The target is chemosensory protein 2 from Tetrastichinae.

Target sequence: MKVILFVFLAFYAVAAEQLYSDQYDYVDVSKILSDDALREEYYNCYMGTSPCLTADAQYFKEILPEAALTKCVKCTDKQKDNFQKIATWFTKNQPEKWDAYTKKAVEIYNQSQKAPE

Starting nanobody, numbered sequentially along the chain: QVQLVESGGGLVQPGGSLRLSCAASGFTFSSRSMSWVRQAPGEGFEWVSSINPGGSTDDGDSAKGRFTTSRDDAKNTLYLQMSNLQPEDTGVYYCATFDYSPDSPPGFSWGQGTQVTVSS

Structure prediction before any mutation:
């Protein structure tokens, strides 16, 4: 009895992977991508060349480098779909900006893997 | 679907040379930026270099002056020429590209890697 209960608790704990918060999954990424001014504001926030003007932009700025380097393993289904839409739009329409962002994401991720000194 | 296969690794003595290759398929190779990354045992990934569709390279500090990244778009192949190898260059070397294929989670894809071991 105790062994079976312990196994269920251990299995349940292992299976409960922590995903990124879904609190901003309501954001309409297609609307952002279709609006030139709004898209540029989000892009510059993610590049760190301008402040993030909304809470959702700040949140995704913080998680997207890890998401990019980990194949979105901690992403919700909505976040995977949104990241796919973003990648598809930029690689088709602004490939140089896409290359700049993905390099930035690698740099941020590599820095985050070093212990704080 | 993005497929990347690294090869050319092996055991070399300090000061030696190796040429790594990465065979790519499942995407338009000539329109994509490509990267080399490496991982030593028990450590995180280290970015080694990138090369854009125009052939311009961006090298990490570990690669400058010793490694040359190139591409052959006709063969869908990425190369890393390594020279003056040292024991700290030991690790698994991966080629990578950002995968946005609709049948895959978004993010960087890489192959299984090729082992480079620098030891006397």
């Amino acid at each position: 009895m105790k062994v079976i209960l312990f196994v269920f608790l251990a299995f349940y704990a292992v299976a409960a992977e922590q995903l990124y918060s879904d609190q901003y999954d309501y954001v309409d990424v297609s609307k952002i991508l279709s609006d030139d001014a709004l898209r540029e504001e989000y892009y510059n926030c993610y590049m760190g060349t301008s402040p993030c003007l909304t809470a959702d932009a700040q949140y995704f700025k913080e998680i997207l480098p890890e998401a990019a380097l980990t194949k979105c393993v901690k992403c919700t289904d909505k976040q995977k779909d949104n990241f796919q839409k973003i990648a598809t739009w930029f690689t088709k329409n602004q490939p140089e900006k896409w290359d700049a962002y993905t390099k930035k994401a690698v740099e941020i991720y590599n820095q985050s893997q070093k212990a704080p000194e | 679907q993005v497929q990347l296969v690294e090869s050319g690794g092996g055991l070399v003595q300090p000061g030696g040379s190796l040429r790594l290759s990465c065979a790519a398929s499942g995407f338009t190779f000539s329109s994509r930026s490509m990267s080399w990354v490496r991982q030593a045992p028990g450590e995180g990934f280290e970015w080694v270099s990138s090369i854009n569709p125009g052939g311009s390279t961006d090298d990490g500090d570990s690669a400058k002056g010793r490694f040359t990244t190139s591409r052959d778009d006709a063969k869908n192949t990425l190369y890393l020429q390594m020279s003056n190898l040292q024991p700290e260059d030991t690790g698994v070397y991966y080629c990578a590209t950002f995968d946005y294929s609709p049948d895959s989670p978004p993010g960087f894809s890489w192959g299984q890697g090729t082992q480079v071991t620098v030891s006397s």

Every structure here is predicted, and each verdict on binding is computed from the modelled interface rather than measured.

## Trial 1: Position 33

Could p.Ser33Tyr, in CDR1, weaken the interaction with the target?

Result: Unlikely; predicted binding stays similar, so the starting nanobody remains the working design. Serine hydrogen-bonds to target Asp99, whereas tyrosine rests against target Pro95 and Asp99. The added packing may offset the lost bond.

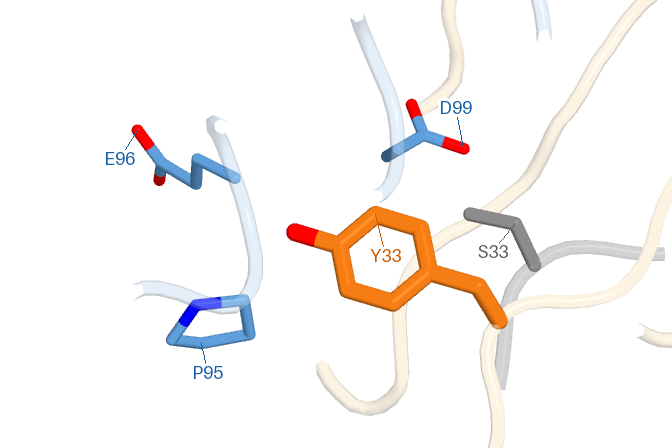
The p.Ser33Tyr edit near target Pro95, Glu96 and Asp99, with the old side chain gray, the new one orange and target residues blue. In every panel, a dashed line is a polar contact in that particular model; some don't hold up in repeat predictions, and the text doesn't count them.

## Trial 2: Position 58

Up, down or flat: how does p.Asp58Ser, in CDR2, affect binding?

Result: Up, by prediction, and the edit joins the working design. Both residues only graze target Lys103, so the contacts do not explain the gain.

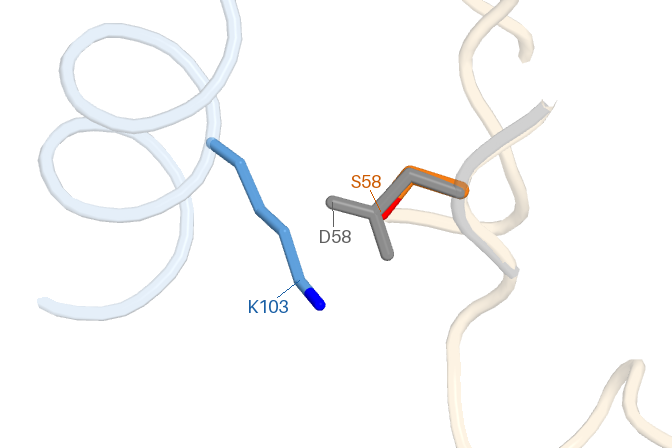
The p.Asp58Ser edit beside target Lys103, with the old binder overlaid on the new pose.

## Trial 3: Positions 99 and 106

Should I prioritize p.Asp99Trp with p.Pro106Phe, both in CDR3?

Result: No; predicted binding falls sharply, and the pair is dropped. Binder Asp99 forms a salt bridge with target Lys71, while Pro106 nestles against target Cys72, Lys80 and Phe83. The variant cannot be placed reliably on the target. Lost charge pairing, excess bulk or both could be responsible.

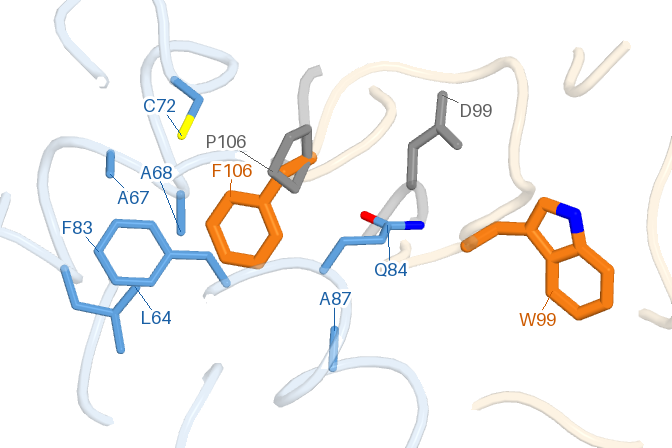
The p.Asp99Trp and p.Pro106Phe edits, with target residues including Ala68, Cys72 and Phe83.

## Trial 4: Position 104

Could p.Ser104Arg, in CDR3, weaken the interaction?

Result: Unlikely; modelled binding is about the same, and serine stays. Its hydrogen bond to target Lys71 gives way to a backbone-mediated one with target Gln84, suggesting that this particular link to the lysine is replaceable.

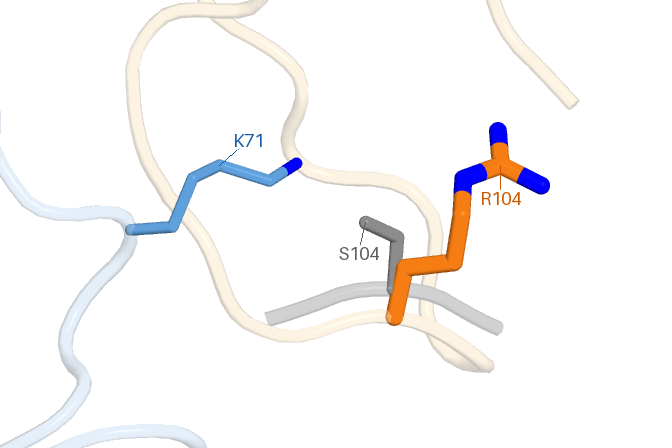
The p.Ser104Arg edit near target Lys71.

## Trial 5: Position 108

Does p.Phe108Pro, in CDR3, send binding up, down or neither?

Result: Far down in the prediction, so the edit is discarded. Phenylalanine makes a backbone-to-backbone hydrogen bond with target Ala68 and lies against target Ala68, Leu69, Thr102 and Val106. With proline, no dependable pose emerges. Proline lacks an amide hydrogen and restricts the backbone, so it may disrupt both the pairing and the loop's shape.

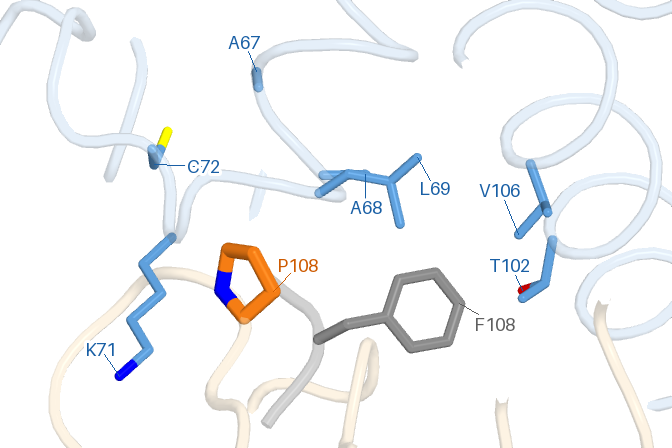
The p.Phe108Pro edit, with target residues including Ala68, Leu69, Thr102 and Val106.

## Trial 6: Position 108

Does p.Phe108Leu deserve priority when choosing binders to make?

Result: Not particularly; expected binding is about unchanged, and phenylalanine stays. Leucine preserves the backbone bond with target Ala68 and the packing on Leu69 and Thr102, though not on Ala68 or Val106. Compared with proline, this suggests that an ordinary backbone and a hydrophobic side chain matter more than an aromatic ring.

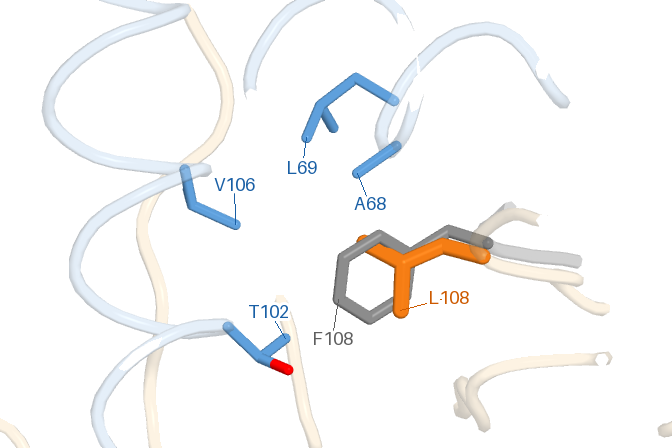
The p.Phe108Leu edit among target Ala68, Leu69, Thr102 and Val106.

## Trial 7: Position 33

Could p.Ser33Asp, in CDR1, weaken the interaction?

Result: Yes, it is predicted to, and it is rejected. A hydrogen-bonding partner for target Asp99 becomes a neighboring negative charge, and binder Trp47 loses contact with target Val106. Since the larger tyrosine is tolerated here, repulsion is a likelier cause than size.

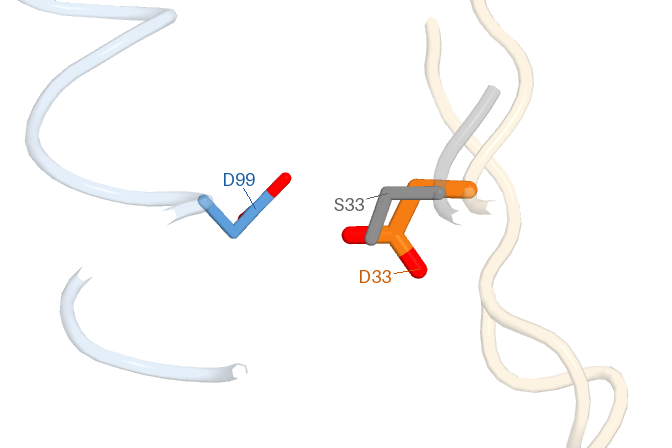
The p.Ser33Asp edit beside target Asp99.

## Trial 8: Positions 54 and 100

Up, down or flat: what follows from p.Gly54Arg in CDR2 with p.Tyr100Ile in CDR3?

Result: Predicted binding goes up, and both edits enter the working design. Glycine has no lasting contact, whereas arginine forms a salt bridge with target Glu96. Isoleucine keeps tyrosine's backbone hydrogen bond to target Gln84 and its packing on Ala87 and Thr91, but gives up the Thr88 contact and the hydrogen bond to Thr91. The new charge pair is a plausible benefit, but neither edit is tested alone.

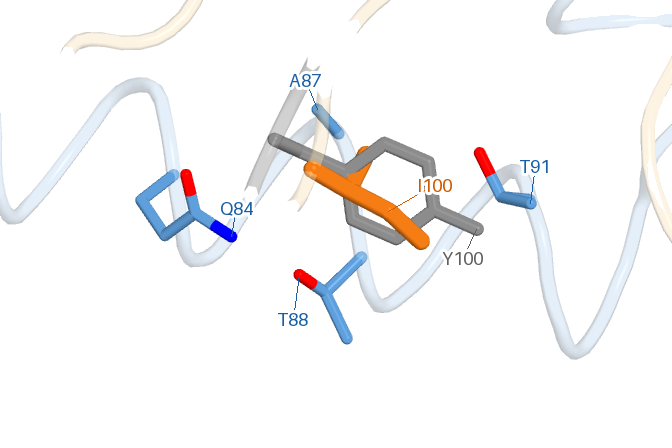
The p.Tyr100Ile edit beside target Gln84, Ala87, Thr88 and Thr91.

## Trial 9: Position 53

Should I prioritize p.Pro53Val, in CDR2?

Result: There is no particular reason to; computed binding holds level, and proline stays. Unlike proline, valine settles against target Pro95, as do binder Asn52 and Arg54. Meanwhile, binder Phe98 loses target Thr102 and binder Ile100 loses target Thr91, so gains and losses may cancel.

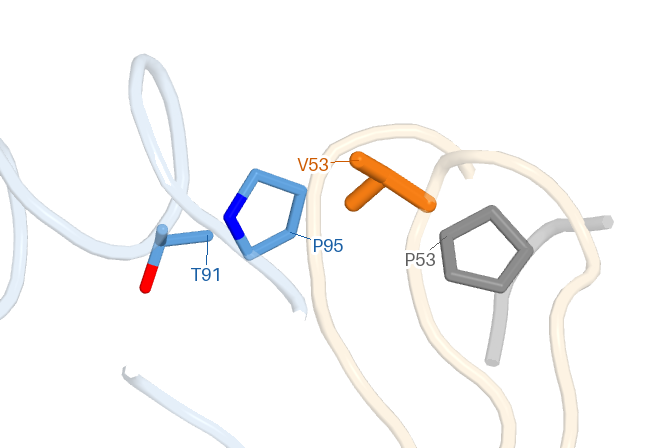
The p.Pro53Val edit near target Thr91 and Pro95.

## Trial 10: Position 98

Could p.Phe98Leu, in CDR3, weaken the interaction?

Result: Yes, severely in the model, so phenylalanine is retained. Its ring touches target Ala68, Phe83, Ala87, Trp98 and Thr102, while leucine reaches only Ala87 and Trp98. Binder Ile100 also loses its packing on target Ala87 and Thr91. This largely hydrophobic pocket seems to need the broad ring to fill it.

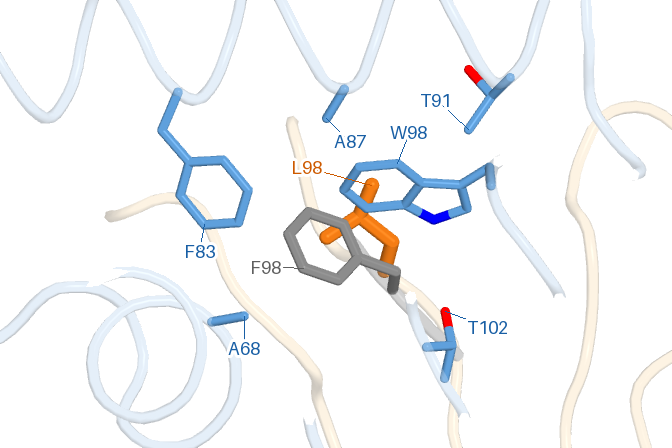
The p.Phe98Leu edit, with target residues including Ala68, Phe83, Ala87 and Trp98.

## Trial 11: Position 106

Is binding up, down or flat with p.Pro106Asn, in CDR3?

Result: Steeply down, as computed, and the edit is dropped. Asparagine keeps the backbone pairing with target Cys72 and adds a hydrogen bond to the backbone of target Lys80. However, packing on Cys72 and Lys80 disappears, and binder Ser104 and Pro105 lose their hydrogen bonds to target Lys71. Proline's compact, rigid ring probably both fits this site and shapes the loop.

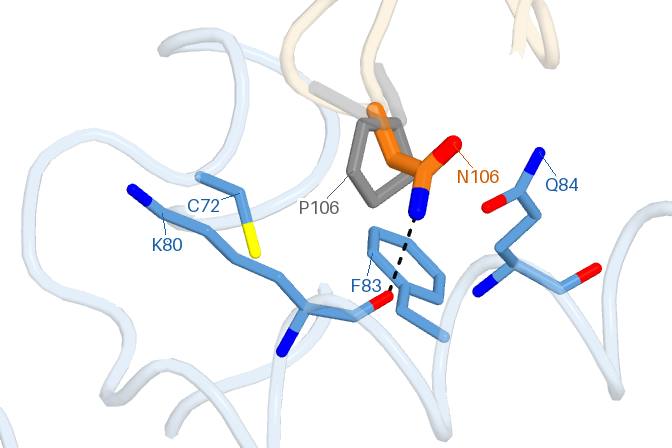
The p.Pro106Asn edit among target Cys72, Lys80, Phe83 and Gln84.

## Trial 12: Positions 100 and 102

Should p.Ile100Leu with p.Pro102Thr, both in CDR3, be a priority?

Result: No; predicted binding falls, and neither is kept. Leucine reproduces isoleucine's contacts with target Gln84, Ala87 and Thr91. Threonine loses proline's faint touch on Gln84, and binder Phe98 slips off target Thr102. These small shifts do not clearly explain the decline or assign it to either edit.

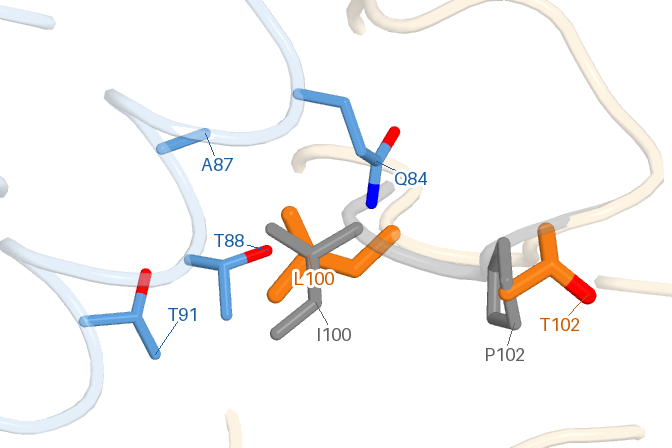
The p.Ile100Leu and p.Pro102Thr edits near target Gln84, Ala87, Thr88 and Thr91.

## Trial 13: Position 99

Could p.Asp99Glu, in the binder's CDR3, weaken the interaction?

Result: Yes, the model expects weaker binding, so aspartate stays. The salt bridge with target Lys71 survives, but binder Ile100 loses its backbone hydrogen bond to target Gln84, among other shifts. The longer side chain may preserve the charge pair only by displacing the loop.

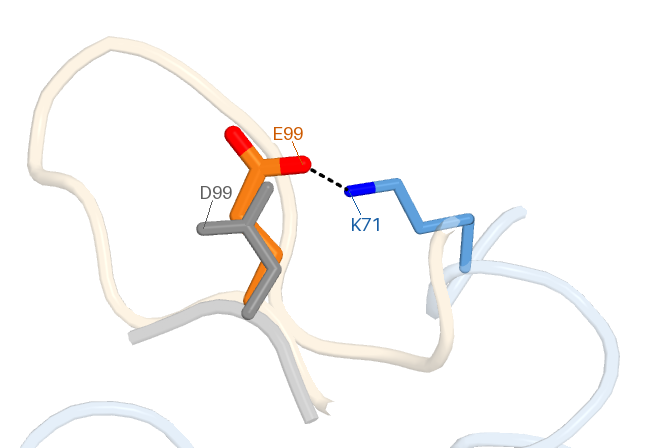
The p.Asp99Glu edit beside target Lys71.

## Trial 14: Position 105

Up, down or flat: how does p.Pro105Gly, in CDR3, affect binding?

Result: Down, by prediction, and it is set aside. With proline, the backbone hydrogen-bonds to target Lys71; glycine merely brushes that residue. Added flexibility probably leaves the backbone less well positioned.

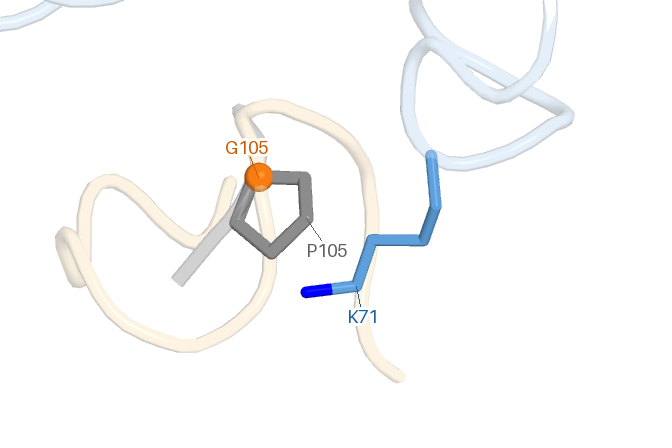
The p.Pro105Gly edit beside target Lys71.

## Trial 15: Position 58

Should I prioritize p.Ser58Arg, in CDR2?

Result: Not especially; modelled binding is similar, and serine stays. Where serine skims target Lys103, arginine lies against target Ala100 and Lys103. It forms no salt bridge, and sitting by another positive residue may offset the extra contact.

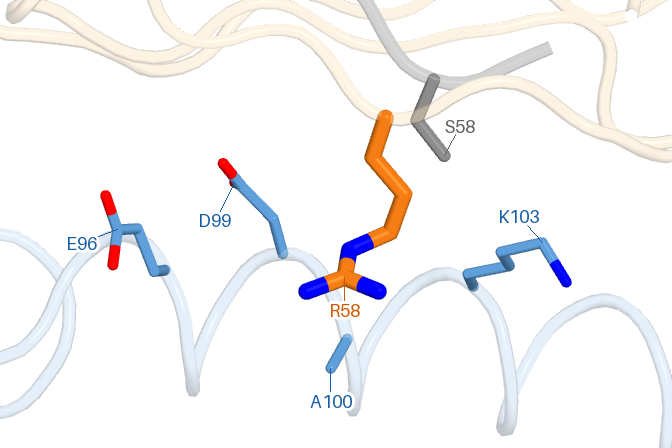
The p.Ser58Arg edit near target Glu96, Asp99, Ala100 and Lys103.

## Trial 16: Positions 98 and 107

Could p.Phe98Ile with p.Gly107Met, both in CDR3, weaken the interaction?

Result: Yes, the predicted loss is large, and both are discarded. Phe98 fills the pocket by target Phe83 and Trp98, while Gly107 sits lightly against target Ala68 and Lys71. The variant's placement is too uncertain to read contacts from. Losing the ring fits the earlier leucine result, but methionine could also crowd the loop.

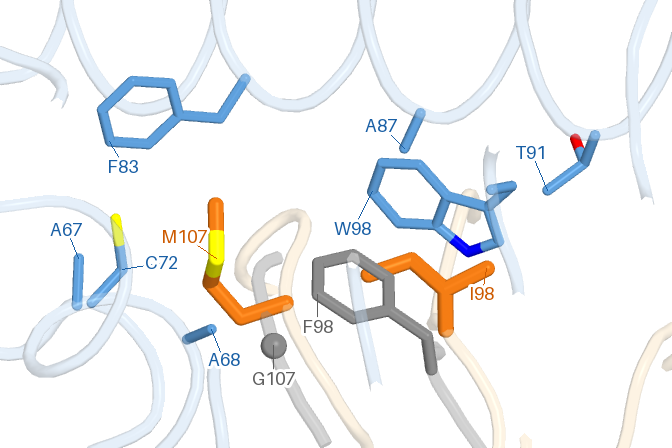
The p.Phe98Ile and p.Gly107Met edits, with target residues including Ala68, Phe83 and Trp98.

## Trial 17: Positions 52 and 104

Which way, if any, does binding move with p.Asn52Tyr in CDR2 and p.Ser104Thr in CDR3?

Result: Down in the model, so the pair is rejected. Asparagine makes only glancing contact, whereas tyrosine covers target Pro95, Glu96 and Asp99 and hydrogen-bonds to the last. Binder Ser50 also gains a bond to that aspartate, but Ser33 loses its own. Threonine lacks serine's bond to target Lys71, though arginine gives that up without penalty. Either edit could be responsible.

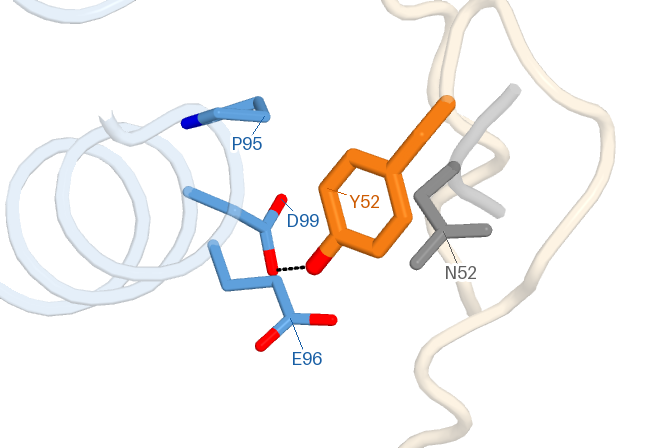
The p.Asn52Tyr edit beside target Pro95, Glu96 and Asp99.

## Trial 18: Position 32

Is p.Arg32Asn, in CDR1, worth prioritizing?

Result: Not particularly; expected binding hardly moves, and arginine stays. Both residues only just reach target Thr91, suggesting that this position contributes little directly.

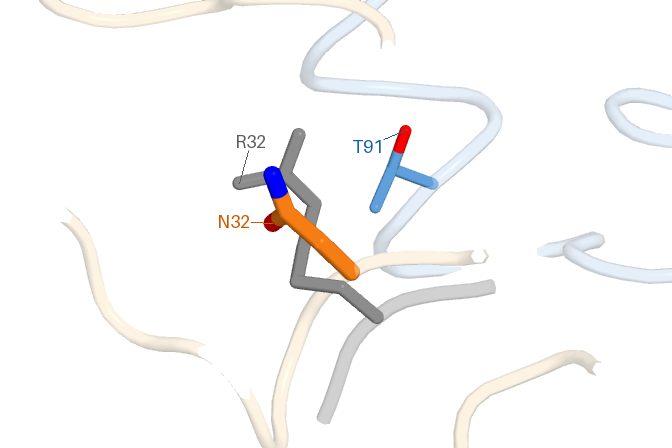
The p.Arg32Asn edit near target Thr91.

## Trial 19: Position 57

Could p.Thr57Lys, in CDR2, weaken the interaction?

Result: Unlikely; it is predicted to strengthen it, and it joins the working design. Neither residue contacts the target consistently. Elsewhere, binder Trp47 gains packing on target Thr102 and Val106, binder Asn52 gains a hydrogen bond to target Glu96, and binder Phe98 loses Thr102. The benefit may be indirect, through a shift in pose or attraction to the acidic patch.

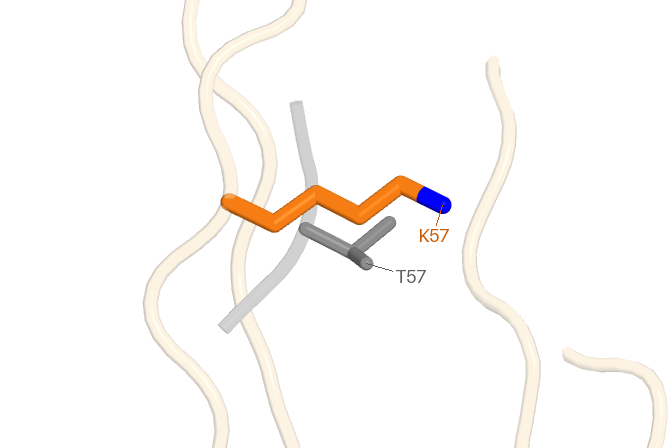
The p.Thr57Lys edit, with no target residue close enough to be drawn.

## What the target wants

The best design carries p.Gly54Arg, p.Thr57Lys, p.Asp58Ser and p.Tyr100Ile. It is predicted to bind far better than the start, with a confidently modelled interface.

Final sequence: QVQLVESGGGLVQPGGSLRLSCAASGFTFSSRSMSWVRQAPGEGFEWVSSINPRGSKSDGDSAKGRFTTSRDDAKNTLYLQMSNLQPEDTGVYYCATFDISPDSPPGFSWGQGTQVTVSS

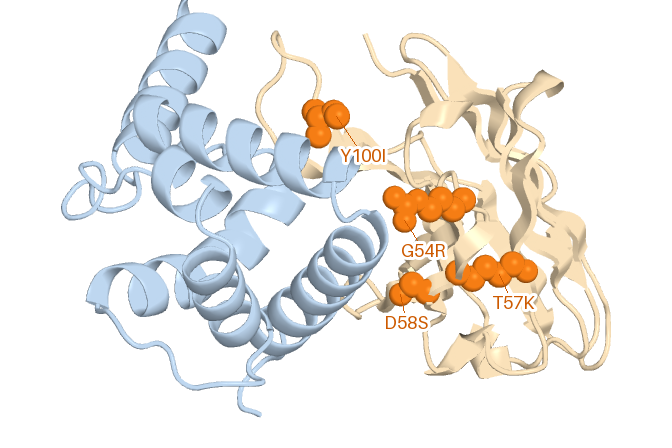
The whole final complex, with the target pale blue, the binder pale orange and side chains that differ from the start as orange spheres.

The predictions favor keeping the CDR3 core intact. Binder position 98 wants phenylalanine's ring in the pocket lined by target Ala68, Phe83, Ala87 and Trp98. Position 99 prefers the short aspartate opposite target Lys71, and prolines at 105 and 106 suit the stretch along target Lys71 and Cys72. Position 108 accepts phenylalanine or leucine, with its backbone paired to target Ala68. Isoleucine at 100 suits target Ala87 and Thr91, while framework Trp47 and Trp110, both untested, add packing on the target's helices.

Around target Glu96 and Asp99, the predictions favor neutral or positive binder residues: Ser33 and Asn52 as hydrogen-bond partners, Arg54 for a salt bridge, and a more positive CDR2 through Lys57 and Ser58, although arginine at 58 adds nothing further.

They argue against a negative charge at binder position 33, an aliphatic residue at 98, a longer acid at 99, replacing Pro105 or Pro106, and proline at 108. Extra contacts at the rim, as at 53 and 58, do not by themselves raise predicted binding.